Student: The target is the HTH-type transcriptional regulator CueR, from Pseudomonadota: MNIGMVASESGLPAKTIRYYEDIGLITPSRLENGYRSYNQQDAEKLRFLQRARSLGFSIEDCRKLLSLYEDKNRASADVKAVARKHLGKVEQKIRELESLRGTLNELVKCCHGDDRPDCPIINDLTGKEA

The starting antibody Fv is: VH: QVQLQESGPGLVKPSETLSLTCTVSGFSVGENVWHWVRQAPGKGLEWLGVIGVKGRTTYNTPFTSRLTISVDTSKNQFSLKLSSVTAADTAVYYCARMDESYFDHWGQGTLVTVSS VL: EIVLTQSPDFQSVTPKEKVTITCRASQSIDDYLHWYQQKPDQSPKLLIKHASTLESGIPSRFSGSGSGTDFTLTINSLEAEDAATYYCQQDDLYLTTFGQGTKLEIK

Predicted complex (target, then binder):
């Protein structure tokens, strides 16, 4: 696969894939003309990276997880330690999203039950309330 | 916790070499992409250059003849040398880490004054 | 070299109002445009990455939009603490450029 194909498959921009190569997270083969050639395992690593980064894992955490993901005899304590470090961040994000969902639910109820513009969303947009 | 800290002389004489070091904690300096950025008093941000994992450097065009960026993996540091300085090189100097294409960590900045 | 041109250079604004700052690239950079806030005597702080993705810990009143050459940073209800200088930035294969900056002041 060329870089355009693997970018499409992984959901990562080509510039990001080149950055990951530059920092050693992936190592694609090179063709005789110098172009990068990505195999199916490269594509799997990039999909893994895309998901881990979207969940808030740092580059440093991704480096550790990727090395452990590839090693079938990996120490489960190492994987658990990295995952636990990020579990707190994920839980914080979930709480924030739950709070947003609660707020939106209340605002939807307000708009459904009232014909007048006393809904908090409408009031904020008009600047009538502080 | 990640920290970047610039250090070096705050005063440099004209025609001499400005030398700064960024000390990195929380990252491996040899596994990341590092930049230097400066800001003259009252002015905007000016990108100076970058050093990548394999030691490859790219410098902003006005600085290609005067600028050297290097890495010391044993001390987990990277450095800036800017030769033949003038008063125009008076600025706050920042080190920064690149994540993908943006700067997610910055040092505090250090003021370097070029004066006789 | 990709030049980023911000507008306006300065803006005096009233709290609670909507503020819009623009950044124009000299050629298409897709969505690889990032925004920073810099308060006096502080380092720049990443606000928005990839044109529209809000960095963790940044208030939701900040938003970004655009793709290609025209980008916008919006502050929907200005707070007094938002008085700062704002910069756009791009990187193309390790050649980084910044916009000239937009200074926001409180009236």
């Amino acid at each position: 696969m060329n870089i355009g194909m693997v970018a499409s498959e992984s959901g990562l921009p080509a510039k990001t894939i080149r950055y990951y190569e530059d920092i050693g997270l992936i190592t694609p083969s090179r063709l005789e003309n110098g172009y990068r050639s990505y195999n199916q395992q490269d594509a799997e690593k990039l999909r893994f990276l895309q998901r881990a980064r979207s969940l808030g894992f740092s580059i440093e955490d991704c480096r550790k997880l990727l090395s452990l993901y590839e090693d079938k005899n990996r120490a489960s304590a190492d994987v658990k330690a990295v995952a636990r470090k990020h579990l707190g961040k994920v839980e914080q994000k979930i709480r924030e999203l739950e709070s947003l969902r609660g707020t939106l639910n209340e605002l939807v109820k307000c708009c459904h039950g009232d014909d007048r513009p006393d809904c908090p969303i409408i009031n904020d947009l008009t600047g009538k309330e502080a | 916790q990640v920290q970047l800290q610039e250090s070096g002389p705050g005063l440099v004489k004209p025609s001499e070499t400005l030398s700064l070091t960024c000390t990195v904690s929380g990252f491996s300096v040899g596994e990341n992409v590092w930049h230097w950025v400066r800001q003259a008093p009252g002015k905007g941000l000016e990108w100076l250059g970058v050093i990548g994992v394999k030691g490859r450097t790219t410098y902003n065009t006005p600085f290609t003849s005067r600028l050297t960026i290097s890495v010391d993996t044993s001390k987990n540091q990277f450095s800036l040398k800017l030769s033949s300085v003038t008063a125009a090189d008076t600025a706050v100097y920042y080190c920064a880490r690149m994540d993908e294409s943006y700067f997610d960590h910055w040092g505090q900045g250090t003021l370097v004054t070029v004066s006789s | 070299e990709i030049v980023l041109t911000q507008s306006p250079d300065f803006q005096s604004v009233t709290p609670k109002e909507k503020v819009t700052i623009t950044c124009r690239a000299s050629q298409s950079i897709d969505d690889y445009l990032h925004w920073y806030q810099q308060k006096p005597d502080q380092s720049p702080k990443l606000l928005i990455k990839h044109a529209s993705t809000l960095e963790s810990g940044i208030p939701s009143r900040f938003s970004g939009s655009g793709s290609g050459t025209d980008f916008t940073l919006t502050i929907n209800s200005l707070e007094a603490e938002d008085a700062a200088t704002y910069y756009c930035q791009q990187d193309d294969l390790y050649l980084t450029t910044f916009g000239q900056g937009t200074k926001l002041e409180i009236k």

What is the site like?

Tutor: It is largely helical and rich in charge. All structures and outcomes here are computed predictions, not measurements. H: and L: mark the antibody's heavy and light chains, each numbered sequentially; unprefixed residues are CueR's.

Initially, salt bridges join H:Glu31 to Arg63, H:Arg97 to Glu60, and both H:Asp99 and H:Glu100 to Arg53. H:Phe27 rests against Glu60, while the light chain reaches Pro13, Lys15, Arg18 and Asp22.

Student: Categorise the opening round: tryptophan in place of both L:Asp91 and L:Tyr94.

Tutor: Affinity-reducing, as predicted. L:Tyr94 hydrogen-bonds to Asp22, and L:Asp91 grazes Lys15. The variant cannot be placed reliably, so crowding by the larger rings is only a guess.

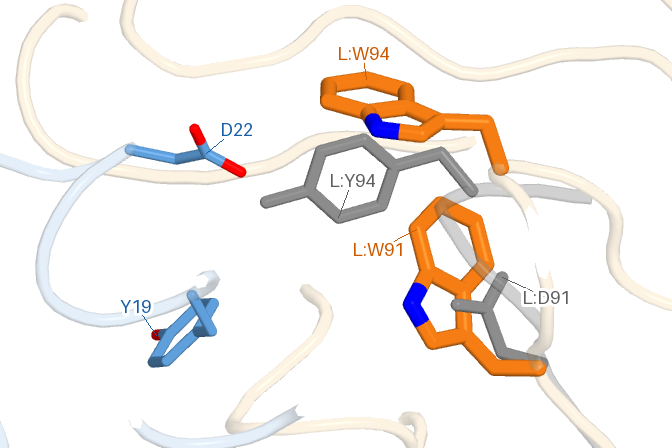
Tryptophans at L:91 and L:94 near Tyr19 and Asp22, overlaid on the earlier pose, with old side chains grey, new ones orange and target residues blue. In every panel, a dashed line is a polar contact in that particular model; the text follows the consensus of the predictions, so the two can differ.

Student: Does leucine in place of H:Met98, with tyrosine in place of H:Asp99, favour or disfavour binding?

Tutor: It is predicted to disfavour binding. The original pair provides a backbone hydrogen bond to Tyr19 and a bridge to Arg53. No dependable structure emerges, but tyrosine lacks the charge for that bridge.

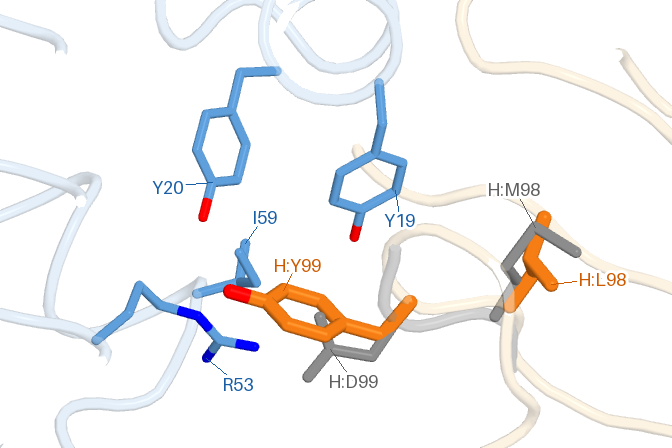
H:Leu98 and H:Tyr99 on the earlier pose, near Tyr19 and Arg53.

Student: I need to at least match the current lead. Does tyrosine in place of H:Glu31, with tryptophan in place of H:Glu100, clear that bar?

Tutor: No, its predicted binding falls short. The acids pairing with Arg63 and Arg53 both go, and where the rings settle is uncertain.

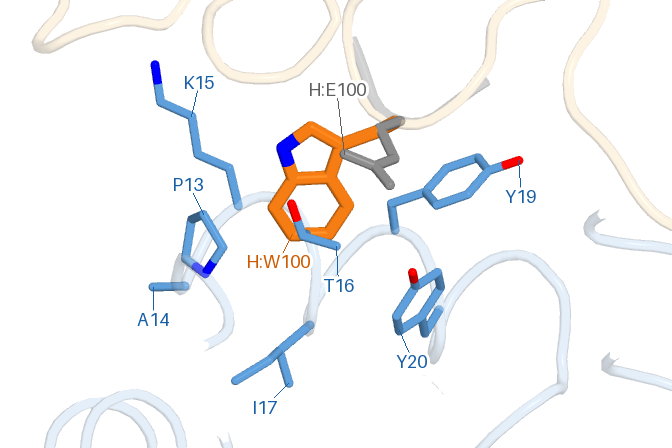
H:Trp100 on the earlier pose, near Thr16 and Tyr19.

Student: Would isoleucine in place of H:Glu100, with arginine in place of L:Leu93, make a stronger or weaker candidate?

Tutor: Weaker, the prediction suggests, with the new contacts unresolved. Isoleucine cannot bridge to Arg53, and since L:Leu93 lies against Arg18, arginine there may be repelled.

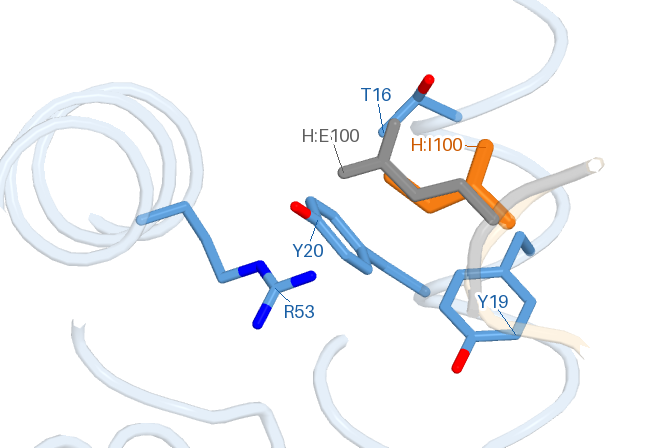
H:Ile100 on the earlier pose, near Tyr19 and Arg53.

Student: Estimate the effect of valine in place of H:Glu100 and serine in place of L:Tyr94.

Tutor: They are expected to impair binding. The geometry is uncertain, but shorter side chains could sacrifice glutamate's contacts with Thr16, Tyr19 and Arg53, and tyrosine's with Asp22.

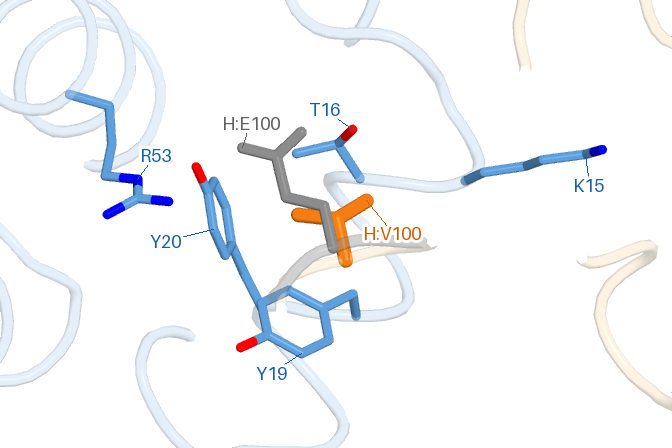
H:Val100 on the earlier pose, near Thr16, Tyr19 and Arg53.

Student: How would you classify leucine in place of H:Glu31, with proline in place of H:Val53?

Tutor: Affinity-enhancing in the prediction, so this replaces the start as the current lead. Leucine gives up the salt bridge to Arg63 but keeps the packing and backbone hydrogen bond, suggesting that charge is dispensable. Proline, like valine, sits against Asp22 and Ile23, and may stiffen its loop. Elsewhere, Arg53 gains a hydrogen bond from H:Tyr102 and loses its bridge to H:Glu100.

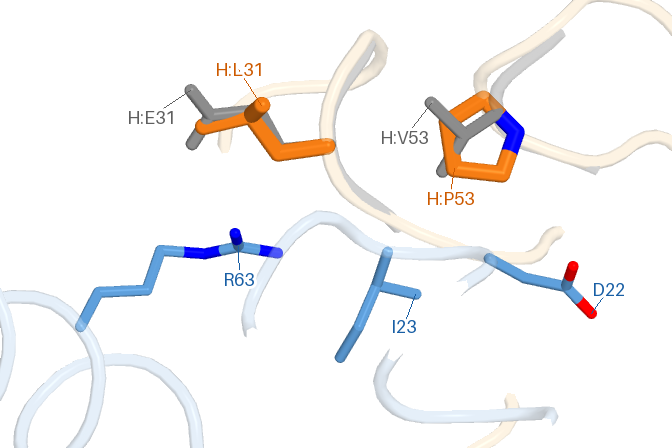
H:Leu31 and H:Pro53 with Asp22, Ile23 and Arg63.

Student: Comment on tyrosine in place of H:Gly52, with aspartate in place of L:Tyr32.

Tutor: The pair favours predicted binding, and both are carried forward. H:Tyr52 leans on Asp22, where glycine made no lasting contact. L:Asp32 trades packing against Pro13 and Lys15 for a salt bridge to Lys15, and H:Glu100 regains its bridge to Arg53. Either substitution, or both, could explain the gain.

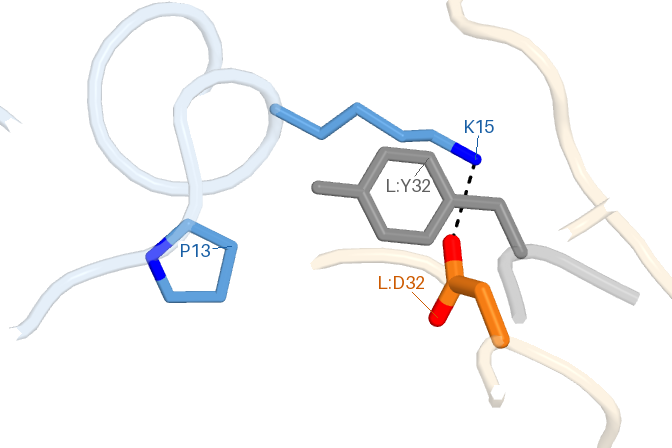
Aspartate in place of L:Tyr32, with Pro13 and Lys15.

Student: Does arginine in place of both H:Pro53 and H:Tyr102 at least equal this new lead?

Tutor: No, it is predicted to fall far short. Proline contacts Asp22 and Ile23, while H:Tyr102 now only brushes Arg53. Without a trustworthy pose, crowding at H:53 and repulsion from Arg53 remain conjecture.

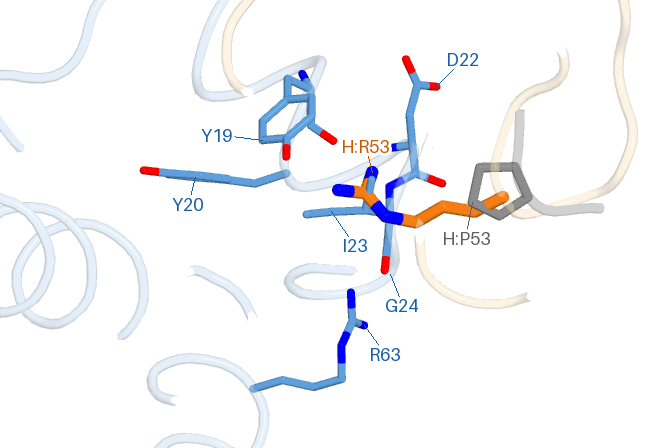
H:Arg53 on the earlier pose, near Asp22 and Ile23.

Student: Stronger or weaker with asparagine in place of H:Arg97 and glutamine in place of H:Tyr102?

Tutor: Much weaker, as modelled. Neither newcomer holds a target contact, and the bridge to Glu60 disappears. New hydrogen bonds, from H:Asn32 to Glu60 and a backbone one between H:Glu100 and Tyr19, apparently cannot compensate.

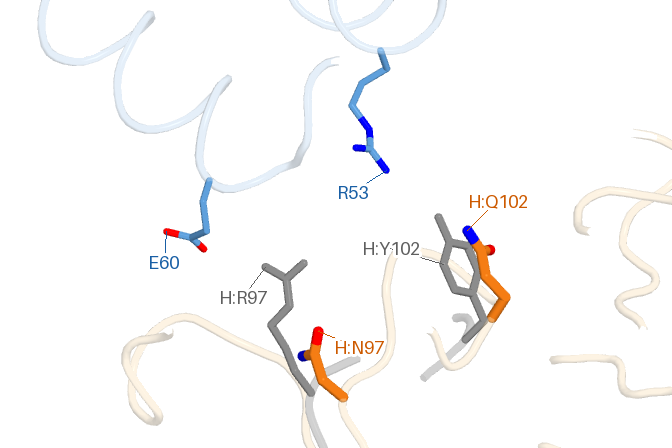
H:Asn97 and H:Gln102 with Arg53 and Glu60.

Student: What is your estimate for phenylalanine in place of H:Glu100 and glutamate in place of L:Asp92?

Tutor: Expect greatly impaired binding. The variant's placement is unreliable. L:Asp92 only skims Lys15, so losing the charge facing Arg53 seems the likelier cause.

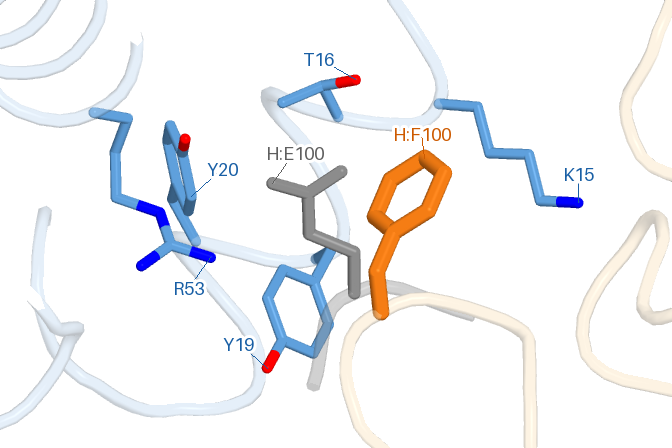
H:Phe100 with Thr16, Tyr19 and Arg53.

Student: Categorise glutamate in place of H:Asp99, with isoleucine in place of H:Glu100.

Tutor: Strongly affinity-reducing, by prediction. H:Glu99 still bridges to Arg53, and isoleucine still covers Thr16 and Tyr19. However, the bridges from H:100 to Arg53 and from H:Arg97 to Glu60 vanish, suggesting that packing alone is insufficient.

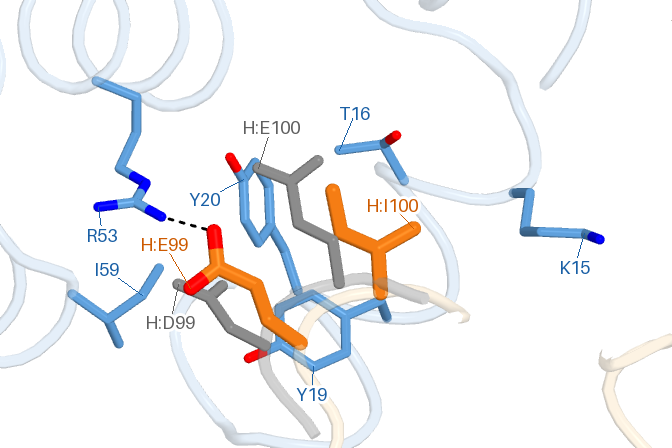
H:Glu99 and H:Ile100 with Thr16, Tyr19 and Arg53.

Student: Is binding favoured or disfavoured by phenylalanine in place of H:Tyr52 and tyrosine in place of H:Arg56?

Tutor: Disfavoured, in the model. In the current lead, H:Tyr52 presses against Asp22 and H:Arg56 forms a salt bridge with it. Neither replacement keeps steady contact, which plausibly explains the decline.

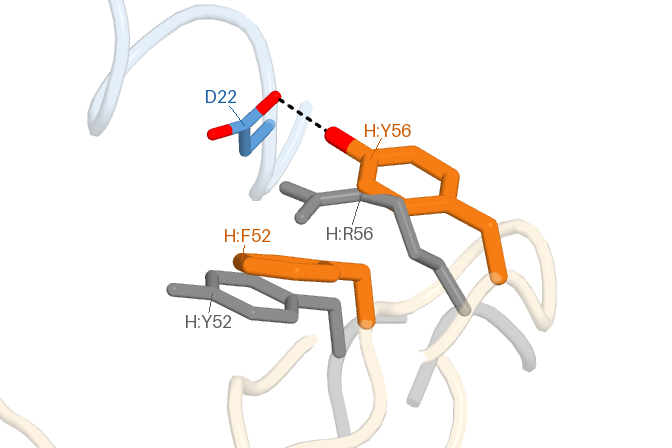
H:Phe52 and H:Tyr56 with Asp22.

Student: Does aspartate in place of H:Asn32, with alanine in place of H:Pro53, meet the current lead's standard?

Tutor: No, predicted binding falls far below it. The asparagine lightly touches Glu60, so aspartate brings like charges together. Alanine loses proline's contacts with Asp22 and Ile23, and the antibody shifts.

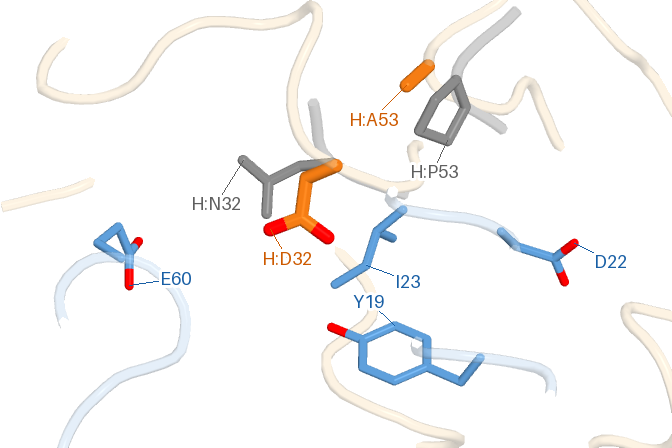
H:Asp32 and H:Ala53 with Asp22, Ile23 and Glu60.

Student: Would threonine in place of H:Leu31 and phenylalanine in place of H:Asp99 strengthen or weaken the candidate?

Tutor: Weaken it greatly, the prediction suggests. No convincing pose is available, but phenylalanine cannot supply the bridge to Arg53, and threonine may cover Arg63 less well than leucine.

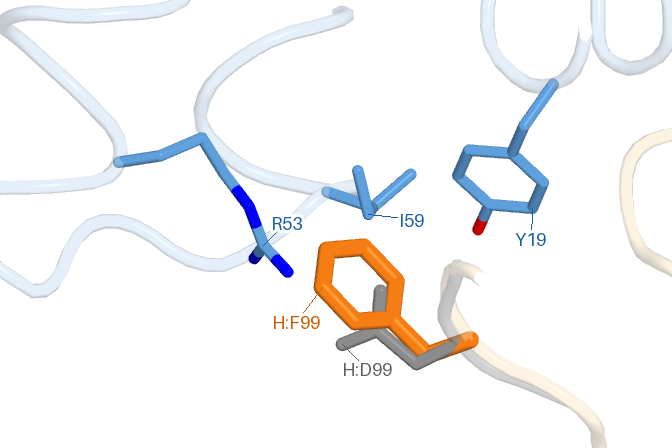
H:Phe99 on the earlier pose, near Tyr19, Arg53 and Ile59.

Student: Estimate the effect of tyrosine in place of H:Glu100 and glutamate in place of L:Asp32.

Tutor: A large impairment is predicted. Tyrosine keeps the packing and adds hydrogen bonds with Thr16 and Tyr19, but loses the Arg53 bridge, while L:Glu32 scarcely meets Lys15. The pose moves, bringing L:Leu93 against Tyr19 and taking H:Pro53 off Asp22. The new contacts seem a poor exchange for the charge pairs.

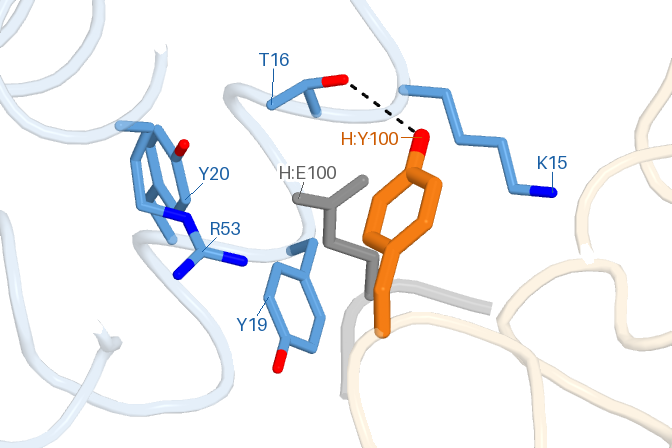
H:Tyr100 with Thr16, Tyr19 and Arg53.

Student: Classify asparagine in place of H:Arg56, with tyrosine in place of L:Asp32.

Tutor: Affinity-reducing, as computed. The bridges to Asp22 and Lys15 both go. Asparagine finds no stable partner, although the restored tyrosine lies against Pro13 and Lys15 and hydrogen-bonds to Thr16.

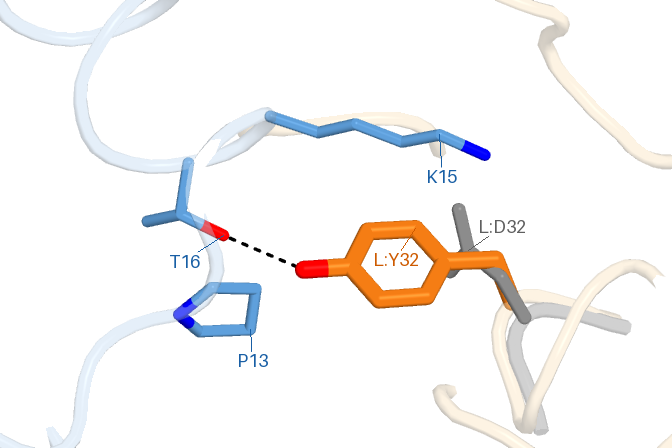
Tyrosine in place of L:Asp32, with Pro13, Lys15 and Thr16.

Student: Comment on the round with glutamine in place of H:Met98 and aspartate in place of L:Leu93.

Tutor: It favours predicted binding and becomes the current lead. Leucine's packing against Lys15 and Arg18 gives way to a salt bridge with Arg18. H:98 hardly touches Tyr19 before or after, so the aspartate is the likelier contributor, though it is never tried alone.

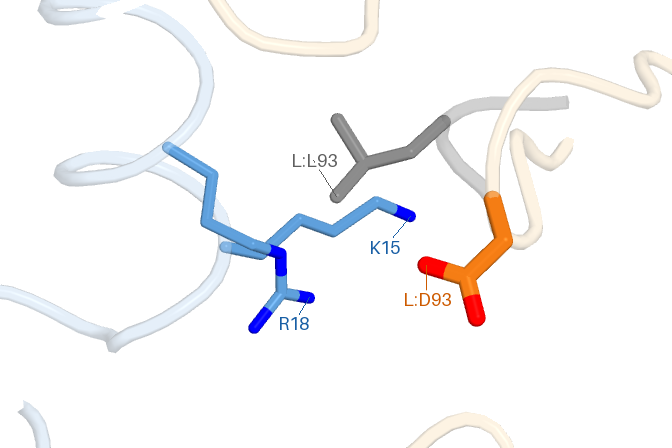
Aspartate in place of L:Leu93, with Lys15 and Arg18.

Student: Which design is best overall?

Tutor: That one: VH: QVQLQESGPGLVKPSETLSLTCTVSGFSVGLNVWHWVRQAPGKGLEWLGVIYPKGRTTYNTPFTSRLTISVDTSKNQFSLKLSSVTAADTAVYYCARQDESYFDHWGQGTLVTVSS VL: EIVLTQSPDFQSVTPKEKVTITCRASQSIDDDLHWYQQKPDQSPKLLIKHASTLESGIPSRFSGSGSGTDFTLTINSLEAEDAATYYCQQDDDYLTTFGQGTKLEIK

It carries H:Leu31, H:Tyr52, H:Pro53, H:Gln98, L:Asp32 and L:Asp93. Its predicted binding is far better than the start's, with moderate confidence in the interface.

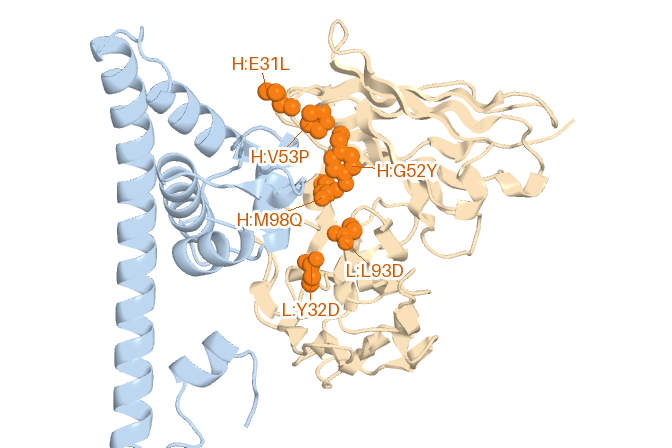
The final complex, with CueR pale blue, the antibody pale orange and side chains that differ from the start as orange spheres.

Student: What does this target want from a binder?

Tutor: The predictions favour complementary charges: acids at H:99 and H:100 for Arg53, aspartates at L:32 and L:93 for Lys15 and Arg18, and arginines at H:56 and H:97 for Asp22 and Glu60.

Around these they favour close packing, with H:Phe27 on Glu60, H:Leu31 on Arg63, and H:Tyr52 and H:Pro53 on Asp22. L:Asp91 adds packing and a backbone hydrogen bond at Lys15.

They discourage trading those charge pairs for aromatic or other neutral side chains, especially at H:100, or placing an acid beside Glu60. Since every round changes two residues, each single-position preference remains an inference.